Designing a minibinder against KaiA

We start with a 94-residue, three-helix minibinder modelled against KaiA, a circadian clock protein of cyanobacteria. Every structure and binding verdict here comes from computation, not experiment.

Target sequence: MRTADRQALLQQLKLDYSHILINYFTPDAPSPEKIDKFINALFCANIPVPQIIEMHMELIDEFSVQLKLEGLSDDTLLDYRLTLIDILAHLCELYRRSVPK

Starting binder: QRLESFFSFDEEEQEELDRLLLALPKAMLKIFFENDIRLNRKRWRKAILKARAALKAEKEESGEVSDEAILRILRKAMYQFVQEEKEESEEEEE

Co-folded model of the target and the binder:
């Protein structure tokens, strides 16, 4: 995959993830199918966990800038961390299932 | 193994990353893989909501939730979830 194509893919994944983060603990929580689609996209693109965490932290910074805040509230940061943990738990299970026994 | 490469971090690259977010996925992967846990979405979501409530209760009691307290509570929730899932699997065997 060319570097430019991979960067475009990462930007699309980052956008998808931002919508999951914002909505996860709200009434507009993404459906299980939408979350599965995101997780499968991460898996198929072989996105390593460190890169997913960098994506998460970049979004936190961008959200603070976009909202012109001195940072996100502790409750919001906690909710985003819990959302990431859910995503990574399902990704880990997917990797485990992909390994022959 | 692919799982090990999945969590490949260079320590120097890790300086800028949140230590909690780095440590928790590694522990979770180790626990789930070693115990062959199948992640039931509804039970796992309940475990996350329970951990969220515990963190909020800690904040009310202490006035803040340190990164260490977050790690402690989340690790406890994951171990409890794994233990409960192992008991469910044993009960479901014929």
């Amino acid at each position: 995959m060319r570097t430019a194509d991979r960067q475009a893919l990462l930007q699309q994944l980052k956008l998808d993830y931002s919508h999951i983060l914002i909505n996860y603990f709200t009434p507009d929580a993404p459906s299980p199918e939408k979350i599965d689609k995101f997780i499968n996209a991460l898996f198929c693109a072989n996105i390593p966990v460190p890169q997913i965490i960098e994506m998460h932290m970049e979004l936190i910074d961008e959200f603070s800038v976009q909202l012109k805040l001195e940072g996100l509230s502790d409750d919001t940061l906690l909710d985003y961390r819990l959302t990431l943990i859910d995503i990574l738990a399902h990704l880990c299970e997917l990797y485990r299932r992909s390994v022959p026994k | 193994q692919r799982l090990e490469s999945f969590f490949s971090f260079d320590e120097e690259e890790q300086e800028e990353l949140d230590r909690l977010l780095l440590a928790l996925p590694k522990a979770m992967l180790k626990i789930f893989f070693e115990n062959d846990i199948r992640l039931n979405r509804k039970r796992w979501r309940k475990a996350i909501l329970k951990a969220r409530a515990a963190l909020k209760a800690e904040k009310e009691e202490s006035g803040e939730v340190s990164d260490e307290a977050i790690l402690r509570i989340l690790r406890k929730a994951m171990y409890q979830f794994v233990q409960e899932e192992k008991e469910e699997s044993e009960e479901e065997e014929e």

The binder's first helix lays Leu21, Leu24, Pro25 and Met28 along a hydrophobic strip that includes KaiA's Ile53, Ile85 and Leu88. In the following loop, Leu39 covers target Ala89 and His90. From the second helix, Trp44 hydrogen-bonds to target Asp86 and Arg52 forms a salt bridge with target Asp79, while the third helix reaches target Arg81 and Leu82. Each trial changes the incumbent, meaning the best binder so far.

Does predicted binding survive F6L and I48A intact?

Result: No, it weakens, and the starting design stays. In the binder's opening loop, Leu6 keeps a backbone hydrogen bond to target Val49 but loses phenylalanine's packing against target Val49 and Leu91. Binder Ala48 no longer reaches target Asp86. Both side chains shrink, so lost packing is a plausible cause.

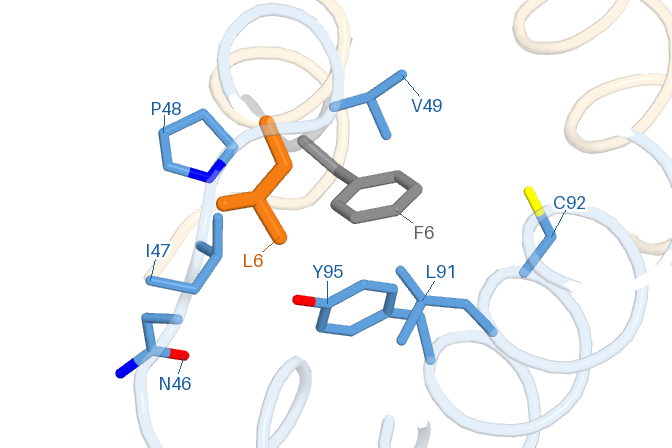
F6L near target Val49, Leu91 and Tyr95, with the old side chain gray, the new one orange and target residues blue. These views use one predicted model apiece and draw its polar contacts as dashes; the discussion ignores those that don't recur across predictions.

What's the binding verdict on R2A and F9I?

Result: Indifferent, with no real difference predicted, so neither is kept. Binder position 2 has no lasting contact either way. Ile9 holds target Pro50 but releases Val49, perhaps offset by new packing elsewhere.

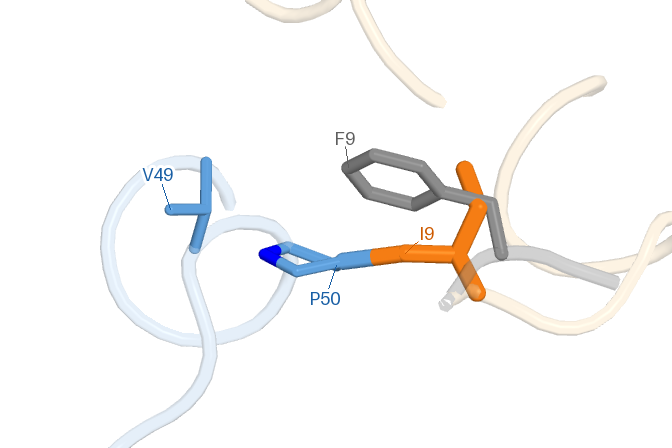
F9I beside target Val49 and Pro50.

In the model, do Q14K, D18F and R45K tighten or loosen the complex?

Result: They tighten it, giving a new incumbent. On the first helix, Phe18 trades aspartate's salt bridge with target Arg81 for packing on target Pro50 and Ile53, while keeping Met57. Binder Lys14 also reaches that methionine, and Lys45 stays against target Tyr24 without arginine's hydrogen bond. An aromatic ring probably suits the nonpolar patch, though no change is tested alone.

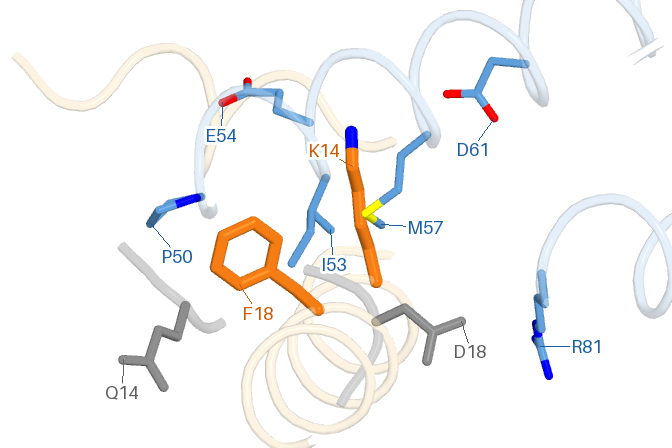
D18F and Q14K near target Pro50, Ile53, Met57, Asp61 and Arg81.

Is predicted binding worse or better with E4P, W44Y and K56Q?

Result: Far worse, and all are dropped. Binder Tyr44 touches target Asp86 and Ala89 but lacks tryptophan's hydrogen bond to that aspartate and its packing on target His90. Position 4 remains unengaged, and Gln56 loses only glancing contacts. The missing indole is the likeliest culprit.

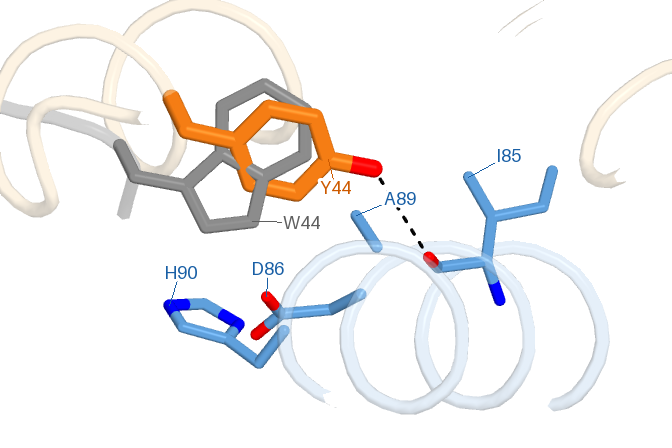
W44Y among target Ile85, Asp86, Ala89 and His90.

Now, L21R with I48L: good idea or bad idea for binding?

Result: Neither, really. Predicted binding holds steady and the incumbent stays. Binder Arg21 leaves target Ile53 and Leu84 for Met57, while binder Leu48 moves from target Phe25 to Leu82 and Asp86. The exchanges may cancel out.

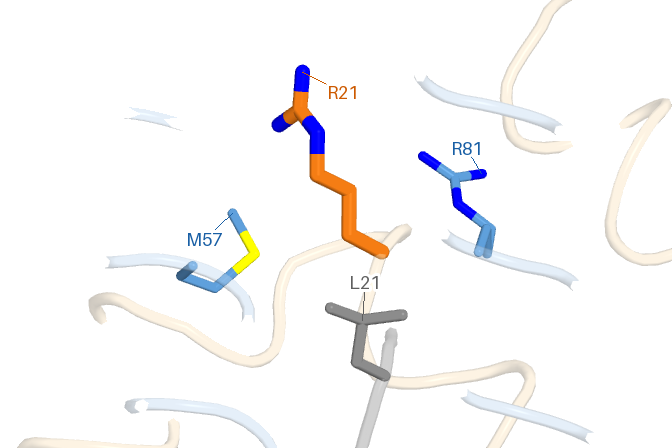
L21R near target Met57 and Arg81, with the old binder laid onto the new pose.

Does modelled binding come through P25I and R52D intact?

Result: No, it weakens sharply, and both are discarded. The variant has no reliable placement, so we know only what it puts at risk: Pro25 against target Val49 and Leu88, and Arg52 against target Phe25, Leu82 and Asp79. An aspartate facing that acidic partner could turn attraction into repulsion.

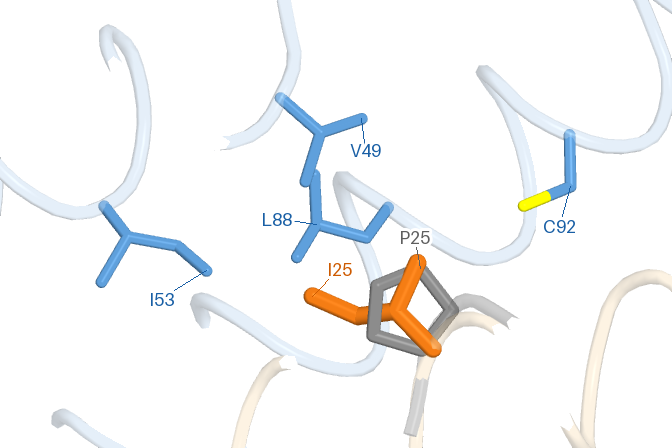
P25I with target Val49, Ile53, Leu88 and Cys92.

What's the verdict on F7P and I70Y?

Result: Favorable, with stronger predicted binding, and both are carried forward. On the third helix, Tyr70 keeps isoleucine's packing on target Leu78 and Arg81 and adds hydrogen bonding to the backbone of target Leu78 and Leu82. Binder position 7 has no stable contact before or after, so tyrosine's hydroxyl offers the readier explanation, though proline may contribute.

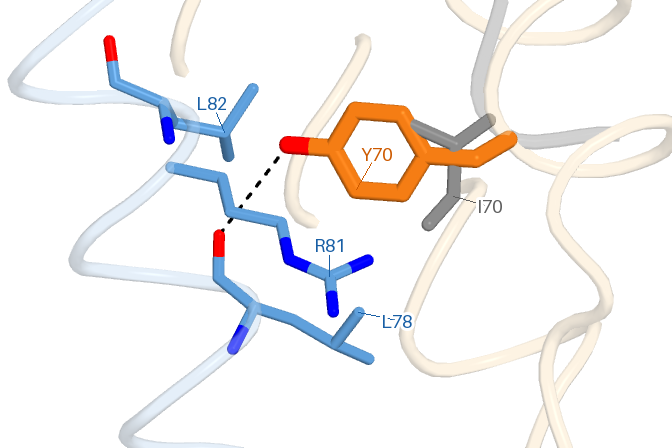
I70Y beside target Leu78, Arg81 and Leu82.

Do S8Q and F32R tighten or loosen the modelled complex?

Result: They loosen it greatly and are dropped. Binder Phe32 only grazes target Ala89 and Arg96, and neither new residue finds a partner. Yet the binder shifts, losing the salt bridge from its Lys14 to target Asp61. The local contacts do not explain so large an effect.

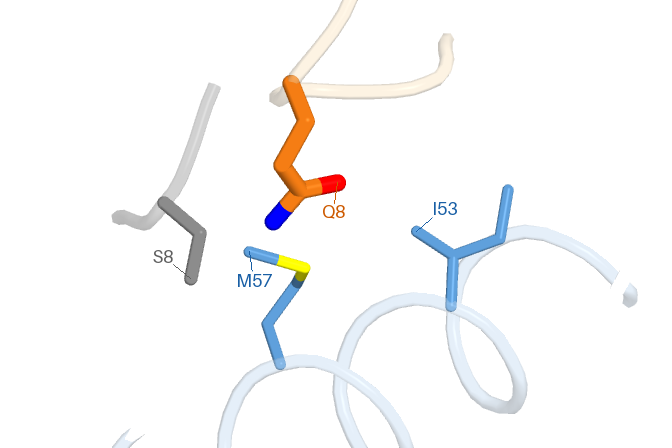
S8Q with target Ile53 and Met57, the old binder laid onto the new pose.

Is binding expected to be worse or better with F6N, L21Q and L24Y?

Result: Neither, so the incumbent stands. Binder position 6 lets go of target Asp61, position 21 of target Ile53, Arg81 and Leu84, and position 24 of target Ile85. Why these losses cost so little is unclear from the contacts.

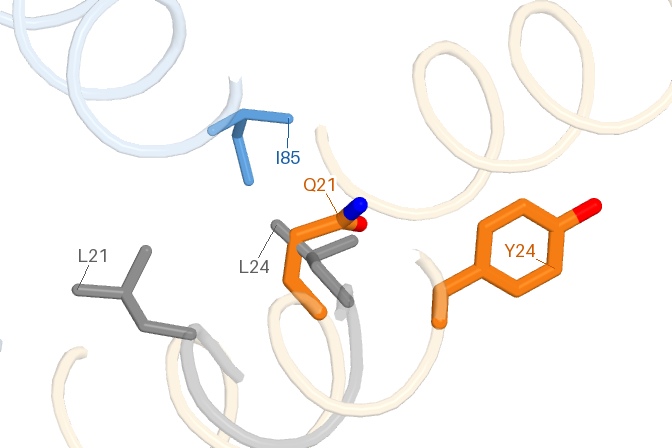
L21Q and L24Y near target Ile85, with the old binder laid onto the new pose.

How about L21F with R52L: good idea or bad?

Result: Bad idea; predicted binding drops steeply, and neither is kept. Binder Phe21 adds contact with target His56 and Met57, but Leu52, though still packed, cannot form the salt bridge to target Asp79. Binder Tyr70 also loses its hydrogen bonds. Arginine's removal again accompanies a large loss, suggesting its charge matters, although the bulky ring may share the blame.

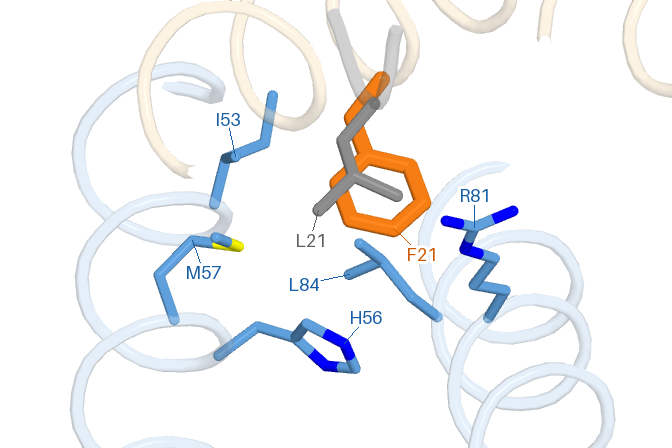
L21F among target Ile53, His56, Met57, Arg81 and Leu84.

Does predicted binding survive L24M and L55K intact?

Result: No, it is far weaker, and the incumbent remains. Binder Leu24 normally rests on target Ile85, and Leu55 on target Leu82. The model cannot place the variant with confidence, so a penalty for putting lysine's charge against leucine is only a guess.

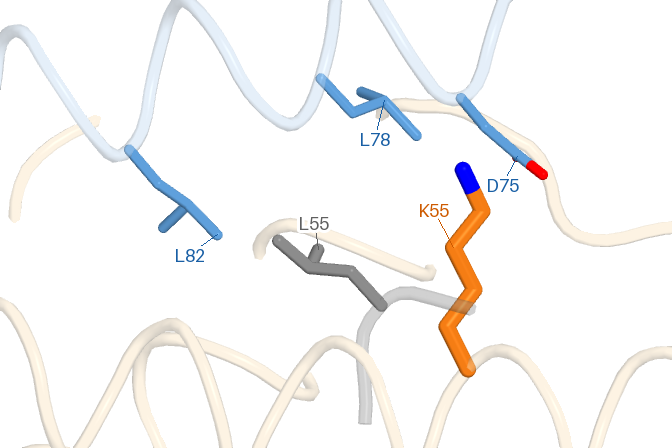
L55K near target Asp75, Leu78 and Leu82, with the variant laid onto the earlier design's pose.

What's the binding verdict on S8E and K59R?

Result: Indifferent in the prediction, so we keep neither. Binder Arg59 preserves lysine's salt bridge to target Asp75 and adds some packing, while Glu8 merely brushes target Lys68. One positive side chain apparently serves as well as the other.

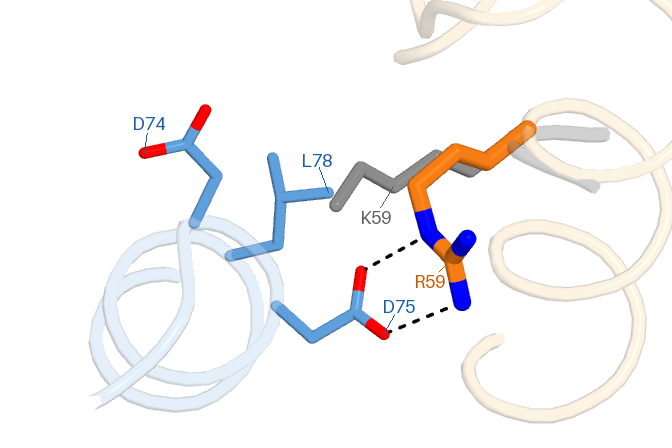
K59R beside target Asp74, Asp75 and Leu78.

In the model, do E4L and F33I tighten or loosen the complex?

Result: They tighten it, and this becomes the incumbent. Binder Ile33, late in the first helix, leans on target Arg96 just as phenylalanine does, and position 4 still has no lasting contact. The contacts leave this gain unexplained.

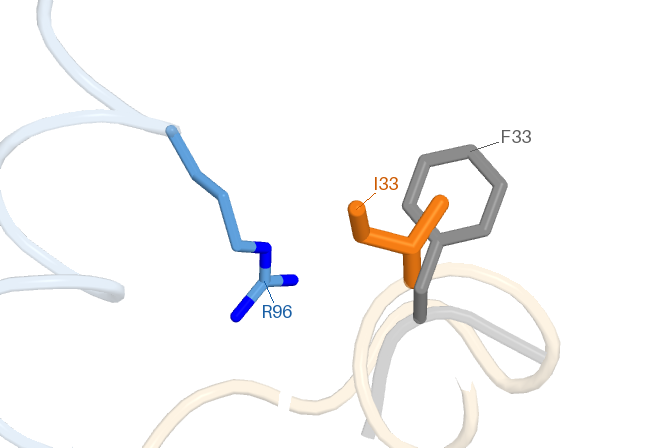
F33I beside target Arg96.

Is predicted binding worse or better with L39F and K56R?

Result: Worse, so both go. Previously unengaged, binder position 56 gains salt bridges to target Asp75 and Asp79. Phe39 meets target Ala89, His90 and Glu93, as leucine does. Perhaps the rigid ring fits that surface less well.

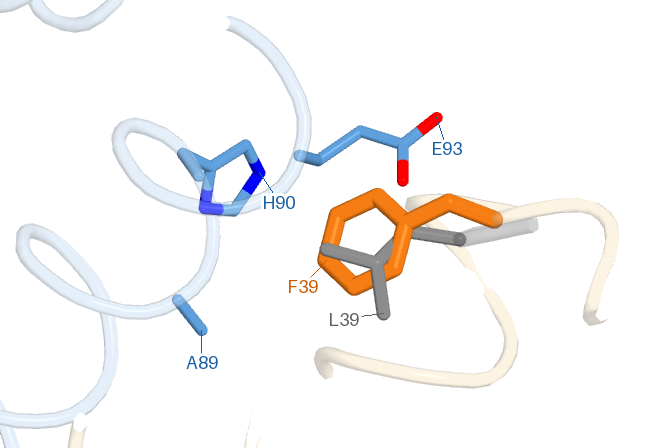
L39F against target Ala89, His90 and Glu93.

And S5N with K56R: good idea or bad?

Result: Neither; predicted binding holds steady, as does the incumbent. Binder Arg56 again bridges to target Asp75 and Asp79, and Asn5 skims target Lys68, but binder Tyr70 loses its hydrogen bonds. Since K56R is tolerated here, suspicion for the previous loss falls on L39F.

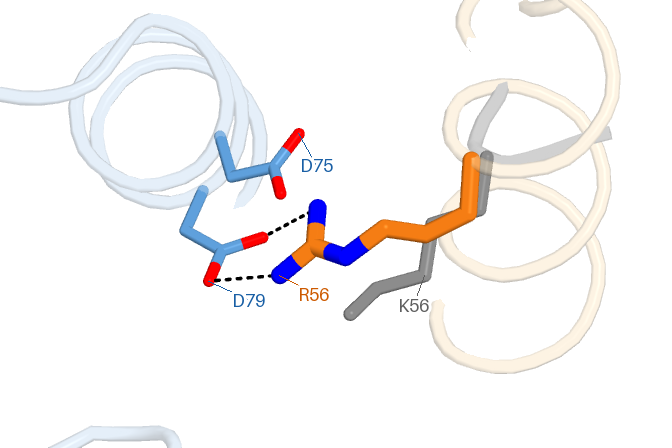
K56R with target Asp75 and Asp79.

Does modelled binding come through L24Y and L39F intact?

Result: No, it weakens, and neither is adopted. Binder Tyr24 retains target Ile85, and Phe39 retains target Ala89, His90 and Glu93. L24Y has already appeared in a neutral trial, whereas L39F again accompanies a loss, suggesting that shape matters at position 39.

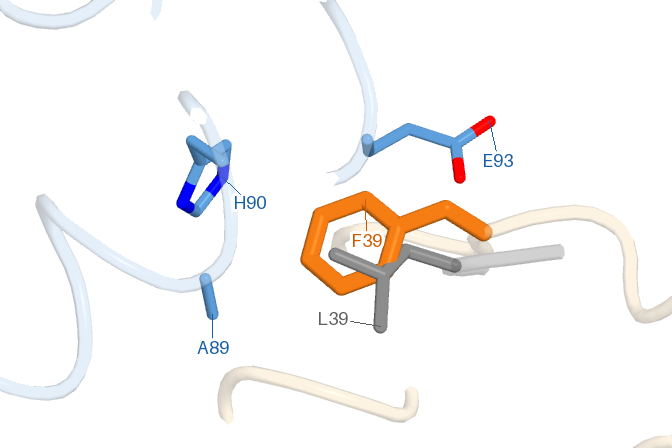
L39F beside target Ala89, His90 and Glu93.

What's the verdict on P25A, K56R and K59L?

Result: Indifferent, with similar predicted binding and the same incumbent. Binder Ala25 only grazes target Leu88, where proline packs. Leu59 exchanges the salt bridge to target Asp75 for contact with target Asp74 and Leu78. Binder Arg56 picks up target Asp75 and Asp79, possibly compensating.

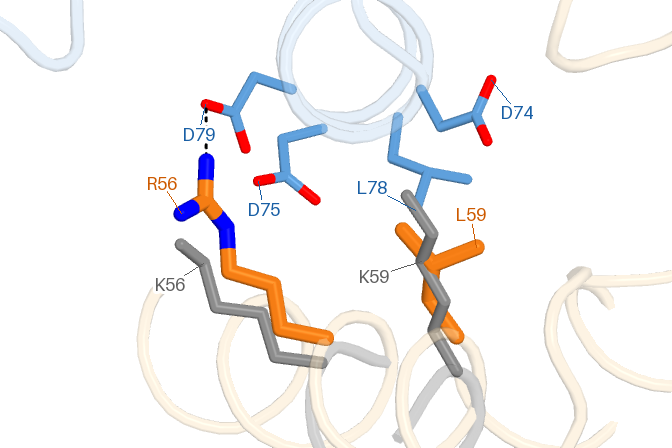
K59L and K56R near target Asp74, Asp75, Leu78 and Asp79.

Do L4V and L74H tighten or loosen the modelled complex?

Result: Neither, and they are set aside. Binder position 4 stays unengaged, while His74 on the third helix touches target Leu82 instead of Ile85. This site seems to tolerate a more polar side chain.

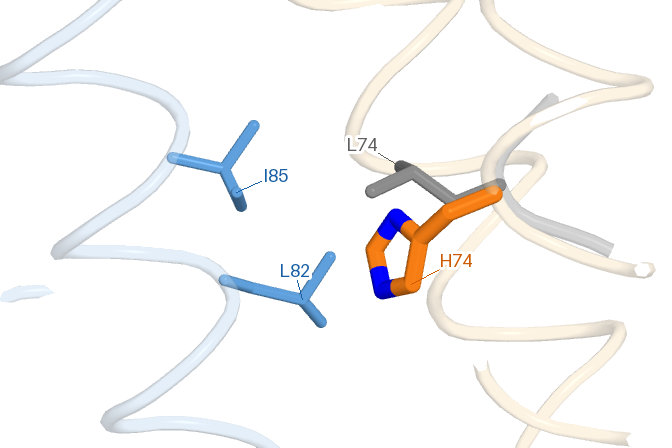
L74H with target Leu82 and Ile85.

Is predicted binding worse or better with L24F and L39A?

Result: Far worse, and both are rejected. Binder Phe24 still meets target Ile85, but Ala39 loses target Ala89, His90 and Glu93. The binder shifts, and its Met28 and Leu29 leave target Ala89 and Cys92. Alanine is probably too small to anchor the loop.

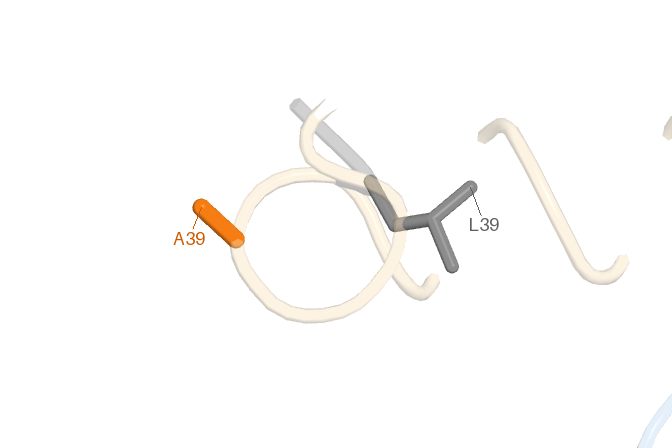
L39A, with the old binder laid onto the new pose and no target residue close enough to draw.

The best design overall carries E4L, F7P, Q14K, D18F, F33I, R45K and I70Y. It is predicted to bind far better than the start, with a confidently modelled interface.

Final binder: QRLLSFPSFDEEEKEELFRLLLALPKAMLKIFIENDIRLNRKRWKKAILKARAALKAEKEESGEVSDEAYLRILRKAMYQFVQEEKEESEEEEE

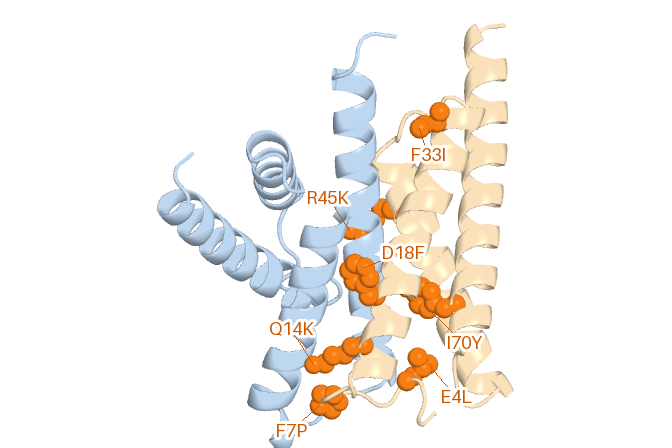
The final complex, with the target pale blue, the binder pale orange and side chains that differ from the start as orange spheres.

So what does KaiA want from a binder? Because changes come in groups, the lessons are inferences. The predictions favor a largely hydrophobic face on the first helix, including Phe18 against target Pro50, Ile53 and Met57. They favor a medium-sized aliphatic Leu39 over target Ala89 and His90. They also favor side chains that combine packing with a polar bond: Trp44 at target Asp86, Arg52 at target Asp79, and Tyr70 at the backbone of target Leu78 and Leu82.

Binder positions 21, 24 and 74 can tolerate more polar residues, and extra salt bridges from position 56 bring no evident predicted gain. The predictions argue against resizing binder Leu39, replacing Trp44 or removing Arg52's charge and, more tentatively, against putting positive charges in place of its hydrophobic Phe32 and Leu55.